A minibinder for protein/nucleic acid deglycase 3, one replacement at a time

The starting design is a helical minibinder of 75 residues, set against protein/nucleic acid deglycase 3 from the Terrabacteria group. Structures and outcomes alike are computed rather than measured, with each replacement judged by how a structure prediction model rates the interface.

Target sequence, possibly one domain of the protein: MKTGIFMADGCEEIEGLTVVDILRRAGLEIEMISISSSKSVTGSHGITFLTDTVFEDVNFDALDAVVLPGGMPGTLHLGAHEGVTSVIRQFAASGKLTAAICAAPSVLGAAGILDGKHAVCHPGFEERLTGAIVSEDTVMTDGTVITSRGMGTAIDFALAIVSYLKDDAAVSDLKQKLVYT

Starting design: GSRYYNFMHKSEEDFIRYLVDVVVDVLEKPKGKSDEEIEDAVDMLVVYGGVPEELAEEVKRRAIRKWRALRRARQ

In the binder's first helix, F7 rests on target H45 and G46, and M8 also meets G46. Along the second helix, V22 lies against target P73, V26 against L76 and H77, and K29 against A80. The third helix lays A41, M44, L45, V47 and Y48 over a largely nonpolar patch that includes target M72, L76 and F125, while binder D40 forms a salt bridge with target R128.

Each step makes one replacement in the template, which is the best design up to that point.

1. Binder L19, in the second helix, has no stable contact with the target. What does L19->Y do?

Result: The variant scores level with the template, so leucine stays. The tyrosine just grazes target P73. An aromatic ring can pack well against proline, but this touch is probably too light to matter.

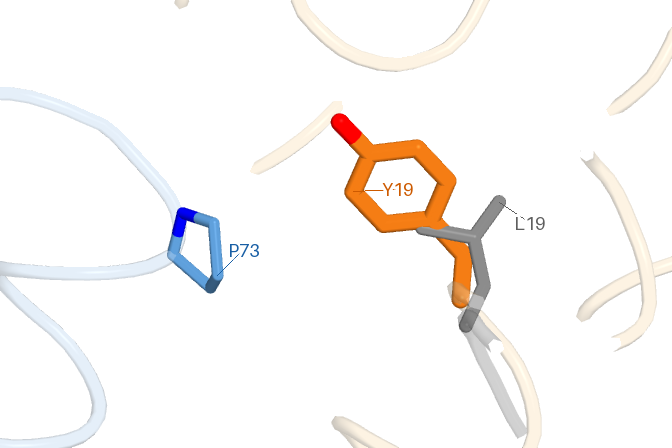
L19->Y beside target P73, with the old side chain in gray, the new one in orange and the target in blue. Only one of the repeated predictions is pictured each time, with dashes for its possible hydrogen bonds; the text goes by what most predictions agree on, which may be fewer bonds.

2. Binder M44, in the third helix, sits among target M72, L76, F125 and R128. How does M44->W fare?

Result: By the model, this design is far less likely to bind, and it is set aside. It cannot be placed on the target with confidence, so its contacts are unknown. Methionine is slender and flexible, and the broad, rigid ring system of tryptophan may not fit the same space.

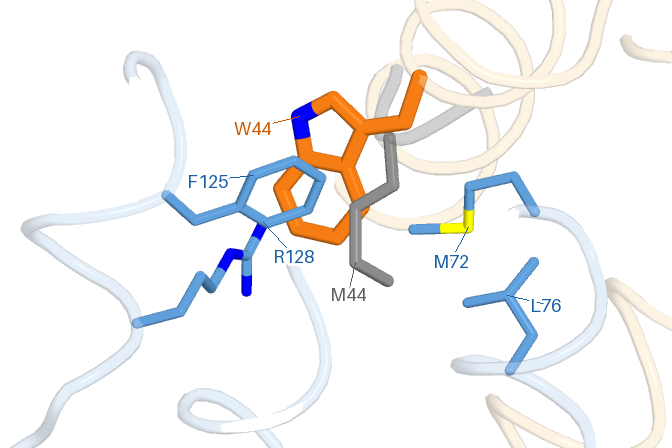
M44->W with target M72, L76, F125 and R128.

3. In the first helix, binder F7 leans on target H45 and G46. What follows from F7->H, which brings a smaller, more polar ring?

Result: The replacement is predicted to be harmless but brings no gain, and the template is unchanged. Histidine makes no lasting contact with the target. Since losing the phenylalanine's packing makes little difference, that packing probably contributes little.

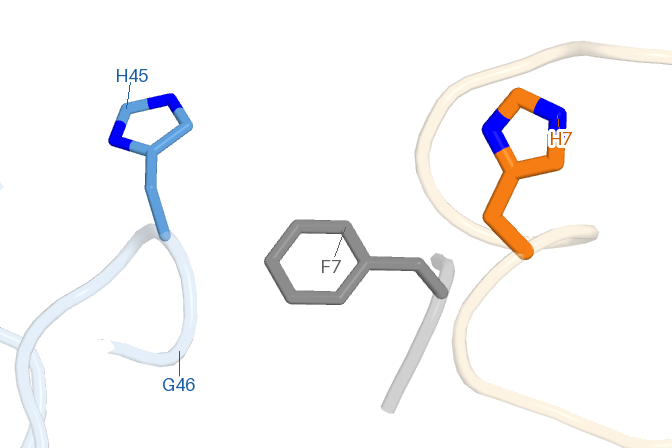
F7->H next to target H45 and G46.

4. Binder G50 lies in a loop after the third helix and makes no consistent target contact. What is the effect of adding a methyl group with G50->A?

Result: The variant comes out ahead in the prediction and becomes the template. Alanine only brushes target M72, which hardly explains the gain. It also allows fewer backbone conformations than glycine, so it may steady the loop next to the interface.

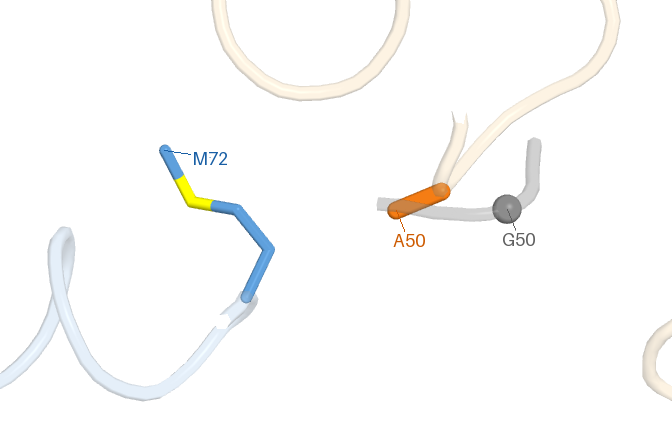
G50->A near target M72.

5. Binder Y48, in the third helix, spreads across target G71, M72, C102, H122 and F125. What happens with Y48->V?

Result: It scores below the template, and tyrosine is kept. Valine still meets target M72 and F125 but falls short of G71, C102 and H122. The lost reach may matter in this template, or the cost may come from valine itself, which branches close to the backbone and is less comfortable in a helix.

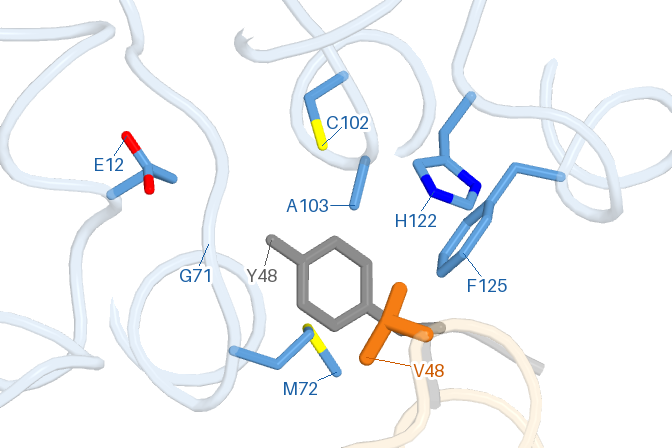
Y48->V among target residues including G71, M72, C102, H122 and F125.

6. Binder P30, in the second helix, makes only glancing contact with target E82. What does P30->L change?

Result: The replacement is predicted to be very helpful, and L30 joins A50 in the template. Leucine settles against target A80, extending the nonpolar contact along this helix. It also restores the backbone amide hydrogen that proline lacks, so better packing and a more regular helix may both contribute.

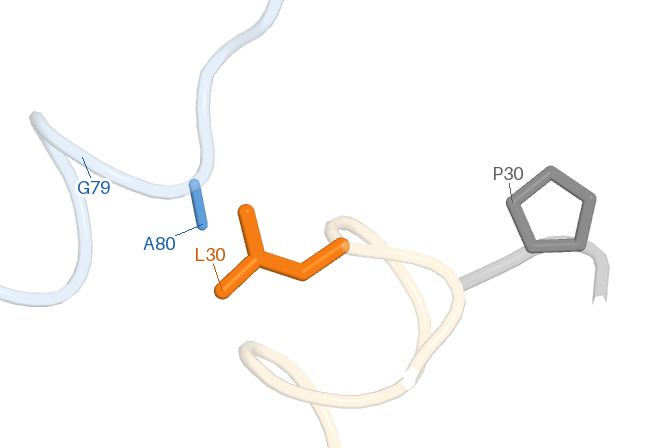
P30->L with target G79 and A80, the old binder superimposed on the new pose.

7. Binder F7 still rests on target H45 and G46 in the new template. How does F7->Y, which adds a hydroxyl to the ring, compare?

Result: The prediction is essentially unchanged, and F7 remains. Like histidine, tyrosine has no settled contact with the target. This supports the idea that the interface depends little on this position.

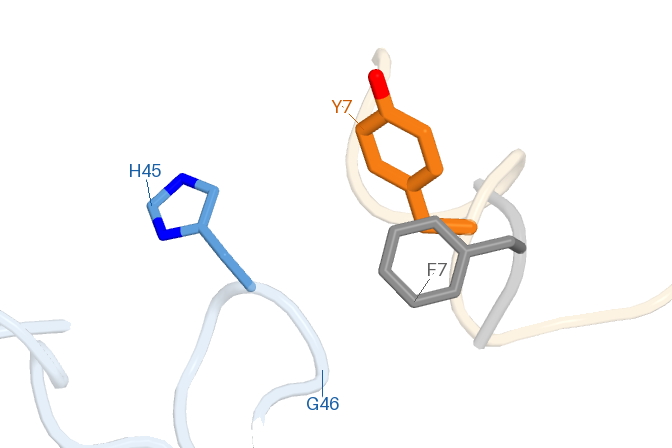
F7->Y alongside target H45 and G46.

8. Binder K29, in the second helix, lies against target A80. What comes of removing its charge with K29->L?

Result: The variant falls far behind in the prediction and is dropped. Leucine touches target H77 as well as A80, but other contacts present in the template disappear: binder M8 with target G46, binder Y18 with target P73, and binder V26 with target A80. The local packing may come at the price of shifting the whole binder.

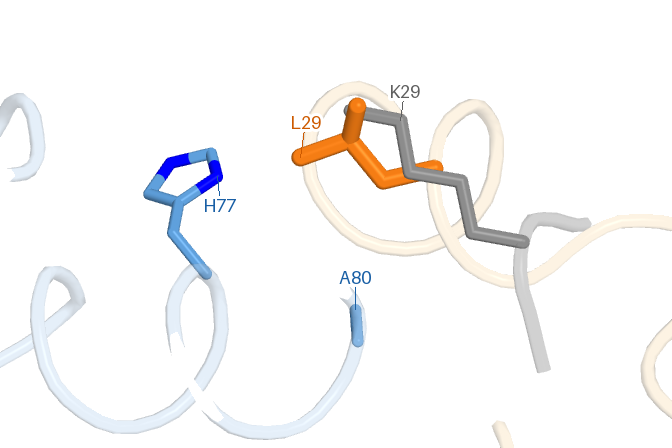
K29->L with target H77 and A80.

9. What if the same binder lysine, resting on target A80, has its charge reversed by K29->E?

Result: This is predicted to be very harmful, so the template keeps K29. Glutamate forms a hydrogen bond to target H77, while binder M8 leaves target G46 and binder L45 leaves target P73. As with leucine, a new contact here comes with losses elsewhere. Lysine's positive charge or its long, flexible chain may help the binder sit in the template's orientation.

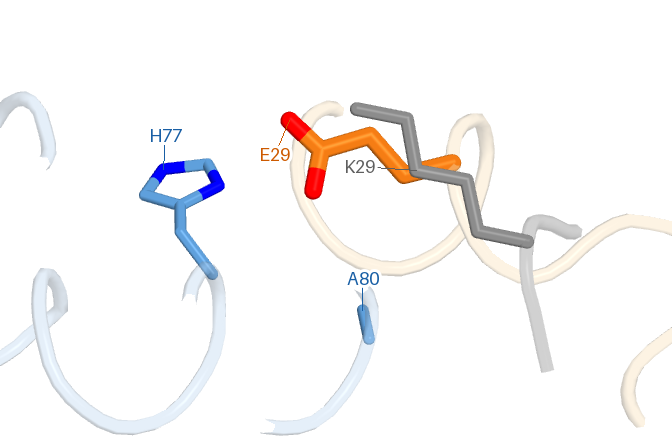
K29->E beside target H77 and A80.

10. In the current template, binder M44 touches target L76, F125 and R128. How does the design respond to the shorter side chain of M44->V?

Result: It scores far below the template, and methionine stays. Valine meets target M72, F125 and R128 but misses L76, and binder Y18 loses touch with target P73. With tryptophan also faring badly, the site seems to need methionine's combination of reach and flexibility more than nonpolar character alone.

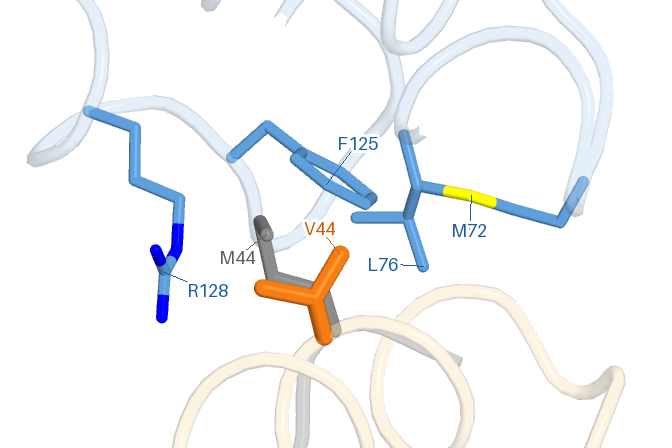
M44->V among target M72, L76, F125 and R128.

11. Binder V22, in the second helix, nestles against target P73 and H77. What does the extra carbon of V22->L do?

Result: The model makes this variant much less likely to bind, and V22 is retained. Leucine keeps target P73 but loses H77. Binder M8, Y18 and V26 also part from target G46, P73 and A80, respectively. The longer side chain probably props the helix away from a surface that valine fits closely.

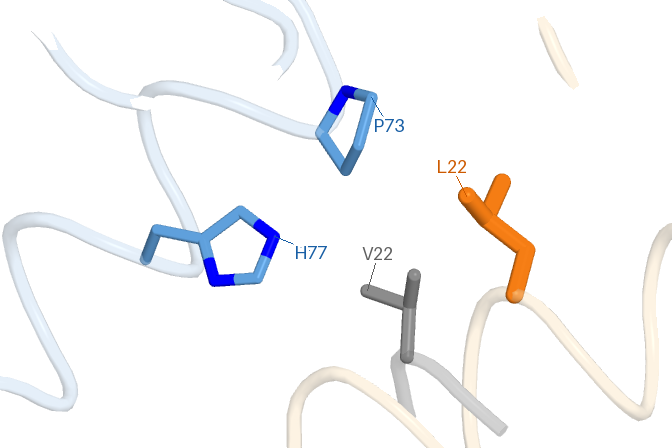
V22->L next to target P73 and H77.

12. Binder L45, in the third helix, presses against target M72, P73 and L76. Where does L45->V leave the design?

Result: It comes out far behind in the prediction, so leucine stays. No reliable placement on the target emerges, leaving no new contacts to read. Valine is shorter and less favorable in a helix, and it may leave a gap over this nonpolar patch.

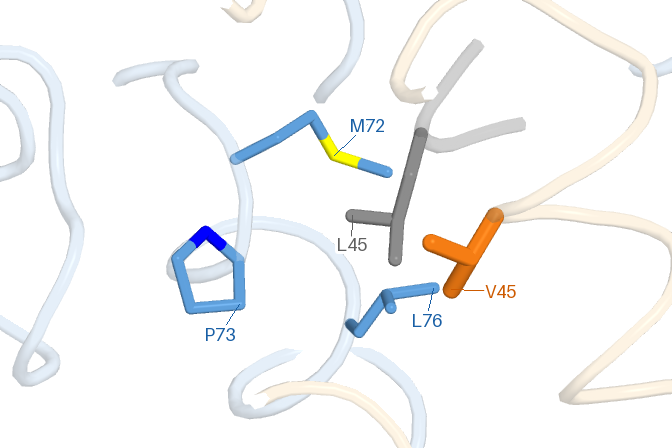
L45->V with target M72, P73 and L76.

13. Back at binder K29 and its contact with target A80, what is the effect of the branched, nonpolar side chain in K29->I?

Result: The variant scores far below the template and is not kept. Its position on the target is too uncertain for contacts to explain why. Leucine, glutamate and isoleucine all shorten the side chain and remove its positive charge, so these steps cannot tell which property matters more.

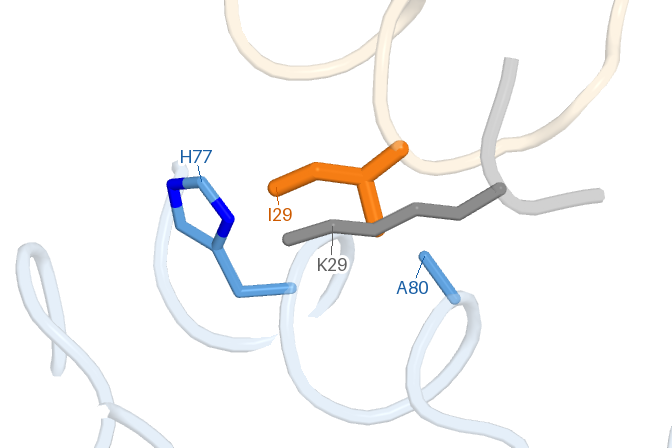
K29->I near target H77 and A80.

14. Binder L19 still has no stable target contact, but the template now carries A50 and L30. What does L19->Y do in this setting?

Result: This time the replacement is predicted to be helpful, and Y19 enters the template. The tyrosine now lies against target P73, which it only grazed in step 1. The intervening replacements may position the second helix so that the aromatic ring can reach the proline, though neither is tested alone with Y19.

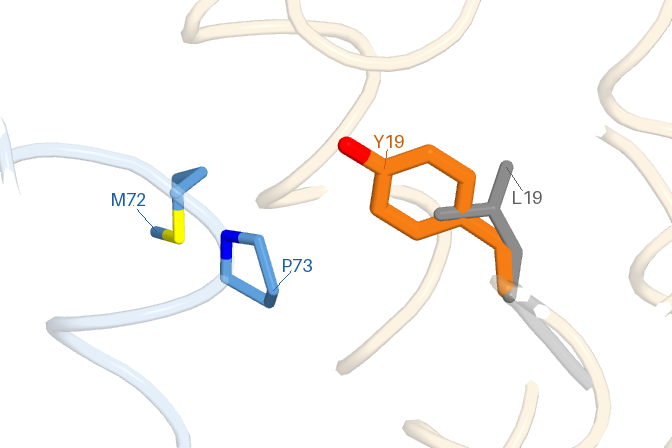
L19->Y with target M72 and P73.

15. Binder Y48 continues to cover target G71, M72, C102, H122 and F125. What happens when Y48->S puts a small polar side chain there?

Result: The two designs come out about even in the prediction, and the template keeps tyrosine. Serine touches only target M72 and F125, just as valine does in step 5, so the contacts do not explain their different outcomes. Valine's branched shape may be the difficulty, or the newer template may depend less on this position.

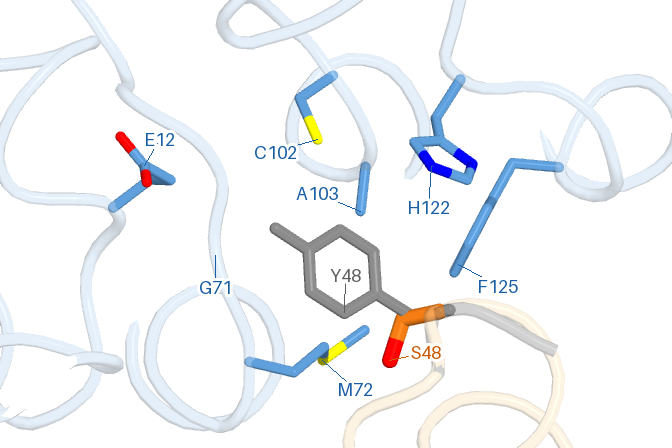
Y48->S among target residues including G71, M72, C102, H122 and F125.

The best design overall is the template from step 14, which carries L19->Y + P30->L + G50->A. By the model, it is far more likely to bind than the starting design, and its interface is predicted with confidence.

Final design: GSRYYNFMHKSEEDFIRYYVDVVVDVLEKLKGKSDEEIEDAVDMLVVYGAVPEELAEEVKRRAIRKWRALRRARQ

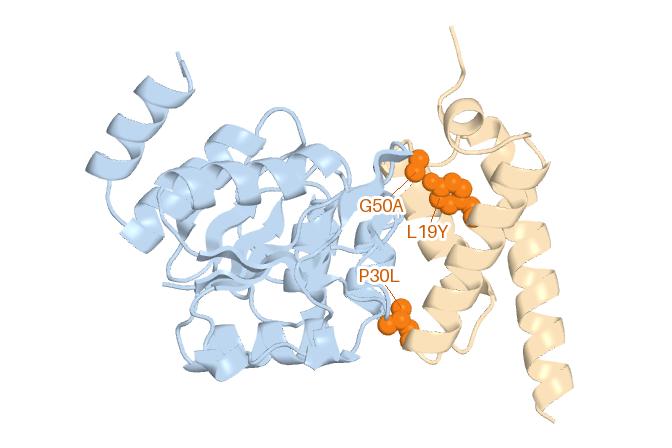
The whole final complex, with the target in pale blue, the binder in pale orange and the side chains that differ from the start as orange spheres.

What does this target want from a binder?

The predictions favor close, mostly nonpolar packing by the binder's second and third helices. In the third, they prefer a flexible methionine at 44 against target L76, F125 and R128, and a leucine at 45 over target M72, P73 and L76. The salt bridge from binder D40 to target R128 and the packing of binder V26 and V47 are part of the final interface, but no step tests them.

In the second helix, the predictions favor a compact valine at 22 against target P73 and H77, with lysine at 29 and leucine at 30 beside target A80. Alanine is preferred to glycine at loop position 50. With L30 and A50 in place, tyrosine at 19 brings a further predicted gain, probably through its contact with target P73. Binder position 7 tolerates other rings, and position 48 accepts serine in the final template, although valine scores below tyrosine in an earlier one.

The replacements to avoid, by the model, are those that disturb this fit: a bulky or short side chain at 44, a shorter one at 45, a longer one at 22, and a nonpolar or acidic one at 29.